Designing a minibinder against a response regulatory domain-containing protein

The site on this response regulatory domain-containing protein poses a problem of mixed chemistry: hydrophobic side chains from helices and strands lie among charged residues and exposed backbone. A binder has to cover the nonpolar surface without stranding the polar groups. All structures and binding outcomes here come from computation, not experiment.

Target sequence: MNTPVAEQPFEVLLAEDHPGDVRLTREALKGSAVRINLSVAANGEETLAFLRRQGNYTGATRPSMVLLDLNMPKKNGWEVLLETKKDPELDCIPVVILTTSGAQEDIVRSYKLHANAYITKPNRMDRWAFIVKAMEEFLLHVARLPHTAARRKKTEAAERQLSRRTSRPSAPELSVGSISV

Starting binder: MSAREALERLIRAAERLAAASGSPKAEAHLALLQLYRQARHIGERRLRRIVRAEEREHRELVREHEEALRRQ

This is the structural model for those sequences.
Amino acid sequence: MNTPVAEQPFEVLLAEDHPGDVRLTREALKGSAVRINLSVAANGEETLAFLRRQGNYTGATRPSMVLLDLNMPKKNGWEVLLETKKDPELDCIPVVILTTSGAQEDIVRSYKLHANAYITKPNRMDRWAFIVKAMEEFLLHVARLPHTAARRKKTEAAERQLSRRTSRPSAPELSVGSISV
Amino acid sequence: MSAREALERLIRAAERLAAASGSPKAEAHLALLQLYRQARHIGERRLRRIVRAEEREHRELVREHEEALRRQ
């Protein structure tokens, strides 16, 4: 069943300079069960202008998620990530790195710069389906939060409460095991 | 154990699976968990439900990896 959810679309910004990758990503997202409005920025400067709603983007809708390629002209993806996460008005927007690099160094650096996730770009549509499904799950759970609670921002104090109970550990190497909650 | 602690444990298991399998499906699963880690506005009860669902998905991925190993 490929029918989109009847709710308003989720806004996603793709920061990608390679036209083939843009086409592949757009095509993959057409198969999504949720409605996604995809905006594309072809370089780092356009990406930041979009996020800051400057220049040609003063009417842009704030995205619920950014898919960010590290290799772009006119501010590479590293610069975009840094500037987005330094800006208090933008740092709450999830940034998912999509890149051809699988180097551990780049993964570690991305998380030190506060990327929300890191995905090696697939080169085939069937592999893209897994990424789209993960995006759907995340977007659906974020959109179901109350609007007023979403304005609460990052309230770390509420999340730092002492654990009220202990779940049984699950320790198998490749498996979490069955856990009762 | 808090839902956040359970999530961290699951992320570590998902990291090992992605490394062992090289599977794009396992990589996507890991990416989803990392997104939940950073979404601090998700409350304890909702996150616990999410983590339980993702633990089931993880067990399926482990099963698929073990089947792939038998086929070589």
């Amino acid at each position: 069943m490929n029918t989109p959810v009847a709710e308003q679309p989720f806004e996603v910004l793709l920061a990608e300079d390679h036209p083939g990758d843009v086409r592949l990503t757009r095509e993959a997202l057409k198969g999504s069960a949720v409605r996604i409005n995809l905006s594309v920025a072809a370089n780092g400067e356009e990406t930041l202008a979009f996020l800051r709603r400057q220049g040609n983007y003063t009417g842009a809708t704030r995205p619920s998620m950014v898919l960010l390629d590290l290799n772009m002209p006119k501010k590479n993806g590293w610069e975009v990530l840094l500037e987005t996460k330094k800006d208090p008005e933008l740092d709450c927007i999830p940034v998912v790195i999509l890149t051809t690099s699988g180097a551990q160094e780049d993964i570690v650096r991305s998380y030190k710069l506060h990327a929300n996730a890191y995905i090696t770009k697939p080169n085939r549509m069937d592999r893209w389906a897994f990424i789209v499904k993960a995006m759907e799950e995340f977007l659906l759970h974020v959109a179901r939060l109350p609007h007023t609670a979403a304005r609460r921002k990052k309230t770390e104090a509420a999340e730092r409460q002492l654990s009220r109970r202990t779940s049984r550990p699950s320790a198998p190497e490749l498996s979490v095991g069955s856990i009762s909650v | 154990m808090s839902a956040r602690e359970a999530l961290e444990r699951l992320i570590r298991a998902a990291e090992r699976l992605a490394a062992a399998s090289g599977s794009p499906k396992a990589e996507a699963h890991l990416a989803l968990l990392q997104l939940y880690r950073q979404a601090r506005h998700i409350g304890e009860r909702r996150l616990r439900r999410i983590v339980r669902a993702e633990e089931r998905e993880h067990r399926e991925l482990v099963r698929e990896h073990e089947e792939a190993l038998r086929r070589q």

The 72-residue binder initially meets the target mainly through its second helix. Each design edits the baseline, meaning the best binder so far, and is compared with it.

1. If Glu27→Asn + His58→Tyr were made, binding would probably be compromised. Glu27, on the second helix, only grazes the target's Thr120, and His58, on the third, has no stable partner. The variant cannot be placed reliably, and these sparse contacts do not explain why. The starting binder remains the baseline.

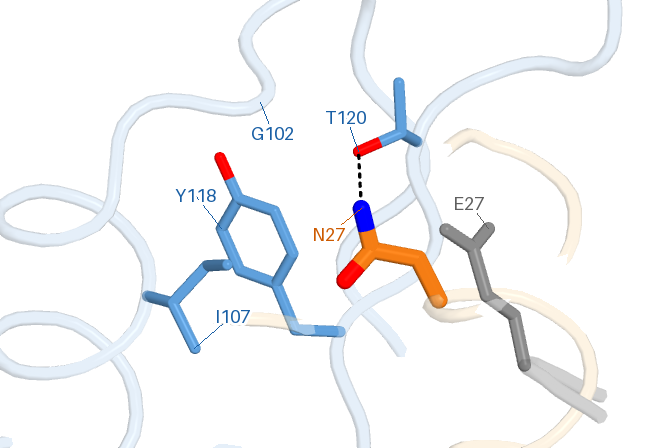
Glu27→Asn near target Tyr118 and Thr120, with the old side chain gray, the new one orange and target residues blue. Dashes in these pictures mark polar contacts in a single prediction; some don't hold up in repeat predictions, and the text doesn't count them.

2. Next to the baseline, the Leu35→Gln + Arg46→Val variant is predicted to bind worse. Leu35 lies against the target's Val96, Asn116, Ala117 and Phe138, while Arg46, on the third helix, just brushes target His141. No dependable complex emerges. Burying a polar amide in leucine's largely nonpolar surroundings is a plausible cost, though the edits are not separated.

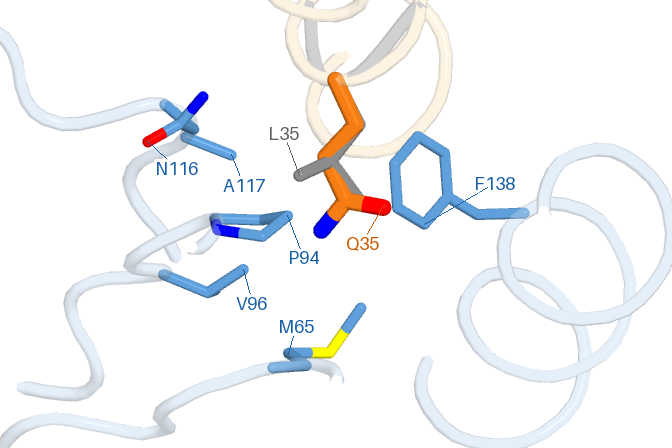
Leu35→Gln laid onto the earlier pose, near target Val96, Asn116, Ala117 and Phe138.

3. Were the binder to take on Leu17→Phe + Ala28→Ile + His41→Phe, the expected result would be a loss of binding. Leu17, on the first helix, has no steady contact. Ala28 sits against target Phe130 and Ile131, and the loop residue His41 skims target Val142, Leu145 and Lys153. The new binding mode is uncertain, but branched isoleucine may crowd a spot that suits alanine.

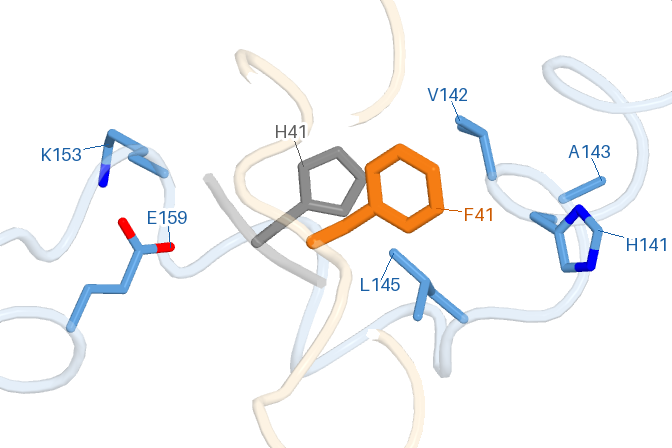
His41→Phe laid onto the earlier pose, near target Val142, Leu145 and Lys153.

4. For Glu27→Asp + Leu32→Phe + Leu35→Pro, predicted affinity is lower than the baseline's. Glu27 is peripheral, but Leu32 covers target Ala134, Glu137 and Phe138, and Leu35 shares that phenylalanine. The model finds no convincing arrangement. Proline lacks the amide hydrogen a helix needs, so it may distort the main binding helix, whatever the other edits do.

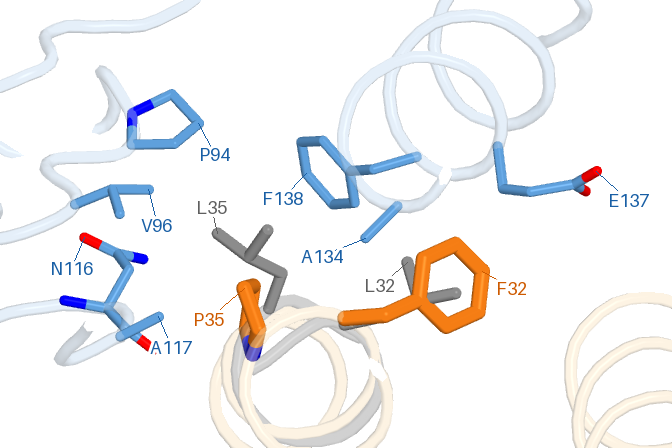
Leu35→Pro + Leu32→Phe laid onto the earlier pose, near target Val96, Ala134, Glu137 and Phe138.

5. With His41→Asn + Glu54→Lys, binding would probably be improved. Glu54, on the third helix, sits near the like charge of target Glu137; lysine turns that into a salt bridge. Asn41 replaces histidine's glancing contacts by resting against target Leu145 and hydrogen-bonding to the backbone of Pro146. As the binder repositions, its Tyr36 trades target Phe138 for packing and a hydrogen bond with Glu137, and its Ile42 reaches target Val142. Either edit could account for the gain, and both enter the baseline.

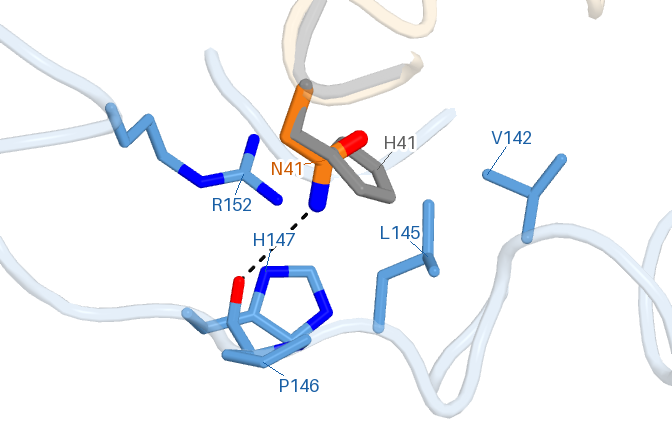
His41→Asn, with the old binder laid onto the new pose, near target Val142, Leu145 and Pro146.

6. Against this baseline, the Pro24→Glu + Lys25→Glu + Glu27→Gly variant is modelled as binding better. Pro24 touches target Arg127; glutamate keeps that contact, adds a salt bridge to it and reaches target Pro122. Residue 25 leans on target Phe130 before and after. Glu27 had come to touch target Ile119 and Thr120, hydrogen-bonding to the latter, and glycine gives all this up. The new charge pair may be what compensates. All three edits are carried forward.

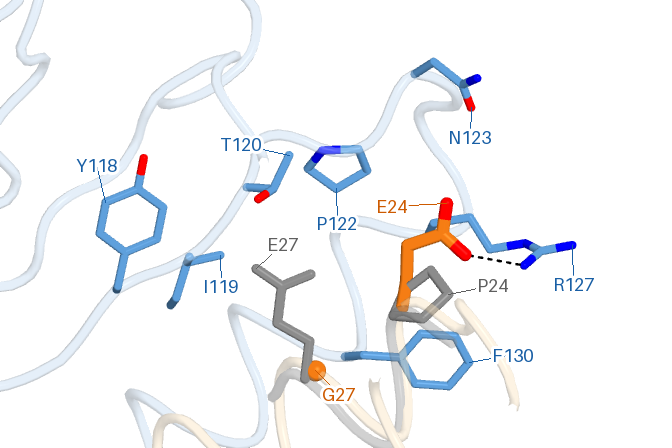
Pro24→Glu + Glu27→Gly near target Ile119, Thr120, Pro122 and Arg127.

7. Adopting Glu25→Lys + Ala31→Phe is expected to bring an improvement in binding. The restored Lys25 still meets target Phe130. Ala31, midway along the second helix, reaches only target Ile119, whereas phenylalanine spans Val96, Ala117, Ile119, Ile131, Ala134 and Met135. The ring appears to fill a hydrophobic pocket between strands and helix, the likelier source of the gain. The binder resettles: Gln34 leaves target Tyr111 to hydrogen-bond with the Tyr118 backbone, Leu35 exchanges target Val96 for Met65, and Gln38 meets target Pro94. This becomes the baseline.

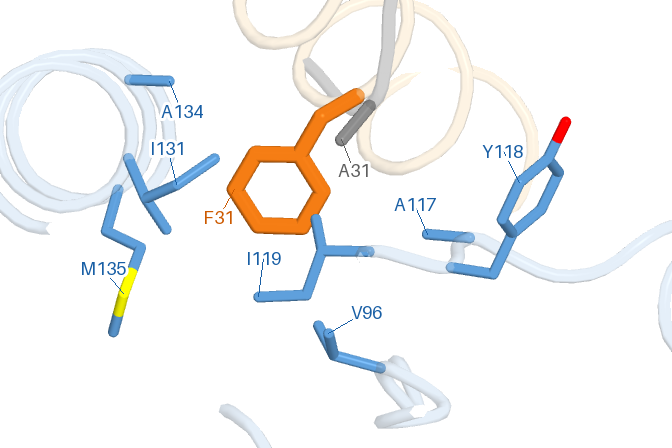
Ala31→Phe among target Val96, Ala117, Ile119, Ile131, Ala134 and Met135.

8. For Ala28→Trp + Tyr36→Phe, computed affinity is far lower. Ala28 lies against target Phe130. Tyr36 now contacts target Phe138 and Val142 and hydrogen-bonds to Glu137 and His141, bonds that phenylalanine cannot make. No reliable placement is found. The missing hydroxyl could matter, as could tryptophan's bulk, which would fit the earlier result with isoleucine at 28.

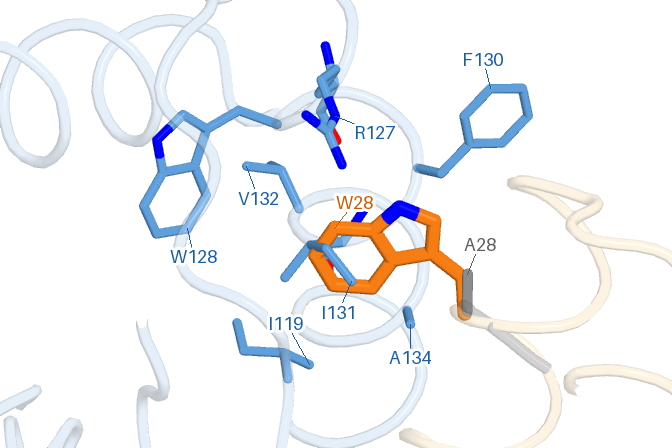
Ala28→Trp laid onto the earlier pose, near target Arg127, Phe130 and Ile131.

9. If Gly27→Glu + Glu60→Arg were made, binding would probably be essentially untouched. Where glycine has no steady partner, Glu27 forms a salt bridge with target Arg127 in an adjusted pose. Residue 60, on the third helix, has no stable contact either way. The bridge may add little because Glu24 already pairs with that arginine in the baseline, which is retained.

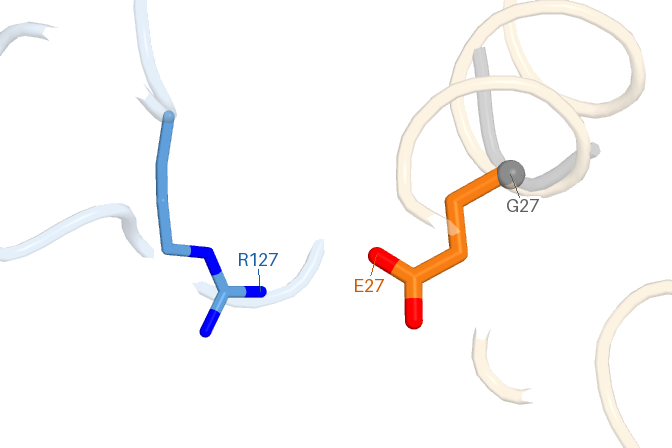
Gly27→Glu beside target Arg127.

10. Next to the baseline, the Glu24→Pro + Gln34→Arg + Lys54→Gln variant is predicted to bind far worse. Pro24 still touches target Arg127 and Phe130 but loses the salt bridge, and Gln54 offers target Glu137 only a hydrogen bond. Arg34 abandons target Ala117 and the Tyr118 backbone for Gly177. The binder moves, bringing Tyr36 and Ile50 against target His141, while Leu35 loses target Ala117 and Gln38 its bond to the target's Val95 backbone. Weakening several polar anchors together plausibly explains the drop.

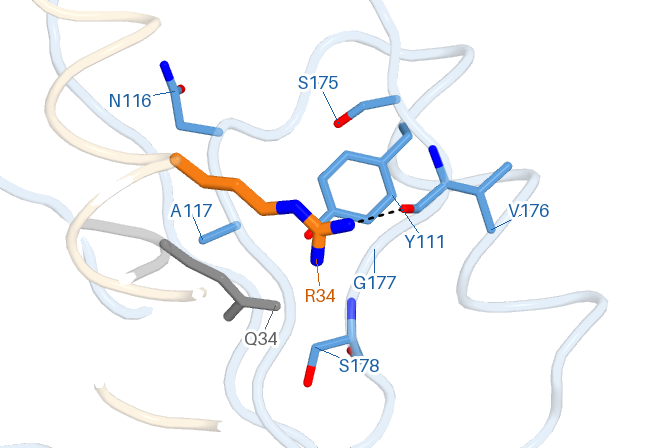
Gln34→Arg near target Tyr111, Ala117 and Gly177.

11. Were the binder to take on Gln34→Ile + Asn41→Leu, the expected result would be a large loss of binding. Ile34 keeps contact with target Ala117, but its side chain cannot hydrogen-bond to the Tyr118 backbone. Asn41 rests on target Pro146, whereas leucine finds no lasting partner in the altered pose. These positions seem to gain nothing from hydrophobicity alone, consistent with the earlier phenylalanine at 41.

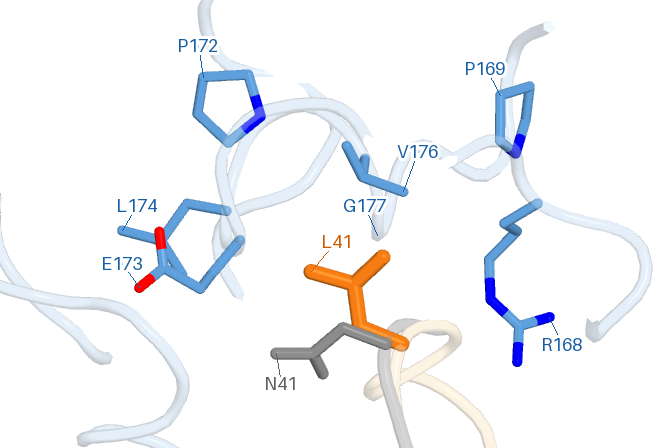
Asn41→Leu, with the old binder laid onto the new pose, near target Pro169, Pro172 and Leu174.

12. For Glu24→Pro + Phe31→Val + Lys54→Gln, predicted affinity is much lower. Valine reaches only target Ile119, vacating most of the pocket. Both edited salt bridges disappear, and Gln54 scarcely meets target Glu137. With the binder displaced, Gln34 loses target Ala117 and Tyr118, and Leu35 loses target Met65. Design 10 shares the edits at 24 and 54 and also falls steeply, so valine cannot take all the blame.

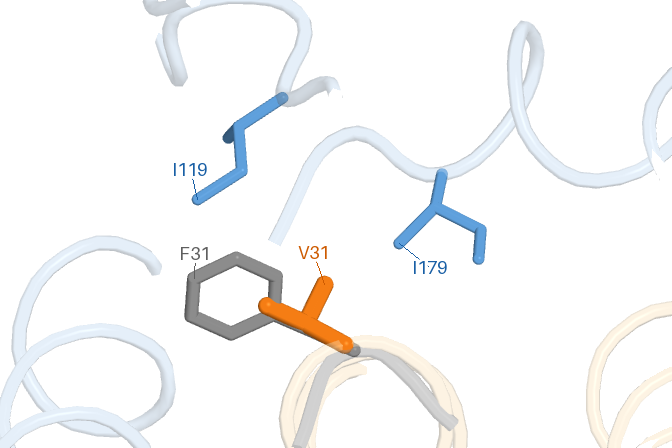
Phe31→Val, with the old binder laid onto the new pose, near target Ile119 and Ile179.

13. With Phe31→Pro + Ala39→Gly + Arg46→Ala, binding would probably be severely compromised. In the baseline, Phe31 occupies the pocket, the loop residue Ala39 touches target Phe138 and Val142, and Arg46 lies along target Leu145. The variant has no trustworthy docking position. Each edit removes packing surface, and proline may also bend the helix.

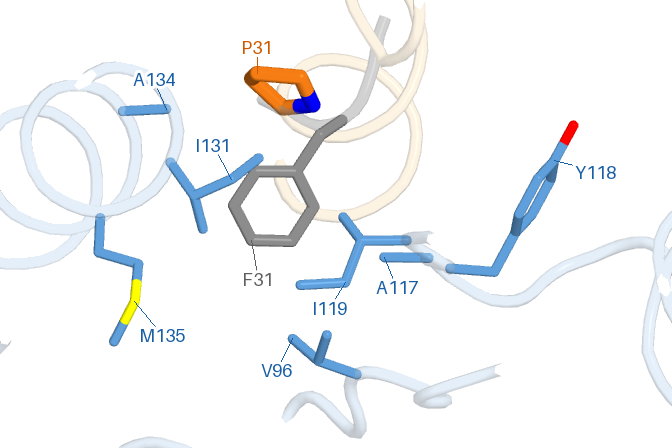
Phe31→Pro laid onto the earlier pose, near target Val96, Ile119, Ile131 and Met135.

14. Compared with the baseline, the Phe31→Leu + Gln34→Arg variant is modelled as binding far worse. Leucine retains only target Ile119 and Ala134, suggesting that it is too small to replace the ring. Arg34 hydrogen-bonds to target Tyr111 in place of the Tyr118 backbone. As in design 10, which also carries Arg34, the binder slides: Tyr36 gains packing with target His141, Leu35 loses target Ala117, and Gln38 loses the target's Val95 backbone. Both edits may contribute.

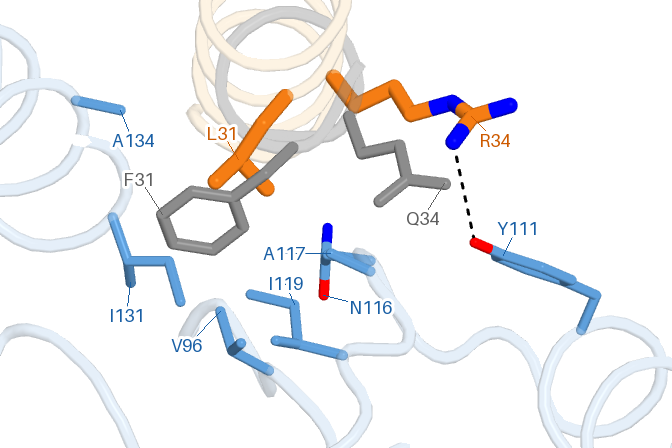
Phe31→Leu + Gln34→Arg near target Tyr111, Ala117, Ile119 and Ala134.

15. Adopting Leu32→Arg + Arg37→His is expected to cause a large loss of binding. Leu32 covers target Ala134, Glu137 and Phe138, and Arg37 hydrogen-bonds to the backbone of target His114. The variant's orientation is unresolved. Arginine at 32 may bury a charge on mostly nonpolar surface despite the nearby glutamate, and histidine may be too short for the backbone bond.

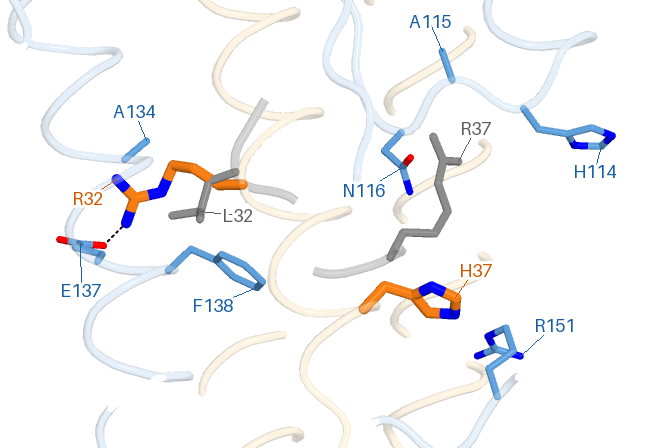
Leu32→Arg + Arg37→His laid onto the earlier pose, near target His114, Ala134, Glu137 and Phe138.

The best binder is design 7, which carries Pro24→Glu + Glu27→Gly + Ala31→Phe + His41→Asn + Glu54→Lys. It is predicted to bind far better than the start, with a confidently modelled interface.

Final binder: MSAREALERLIRAAERLAAASGSEKAGAHLFLLQLYRQARNIGERRLRRIVRAKEREHRELVREHEEALRRQ

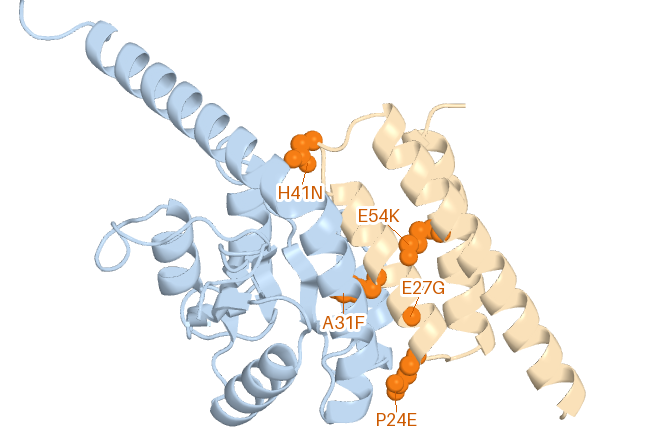
The final complex, with the target pale blue, the binder pale orange and side chains that differ from the start as orange spheres.

The predictions favor a hydrophobic center on the binder's second helix: phenylalanine at 31 in the pocket lined by target Val96, Ile119, Ile131 and Met135, leucines at 32 and 35 against target Phe138, and a small residue at 28 beside target Phe130. Around this they favor complementary charges, with Glu24 facing target Arg127 and Lys54 facing target Glu137. The binder's Gln34, Arg37 and Gln38 supply hydrogen bonds to target backbone, Tyr36 combines a ring with a hydroxyl, and a compact polar Asn41 suits the loop.

They disfavor smaller residues at 31, bulk at 28, polar or charged replacements for the leucines, proline within the binding helix, arginine or isoleucine at 34, and large hydrophobic groups at 41. Because the edits always came in groups, each single-position preference remains an inference.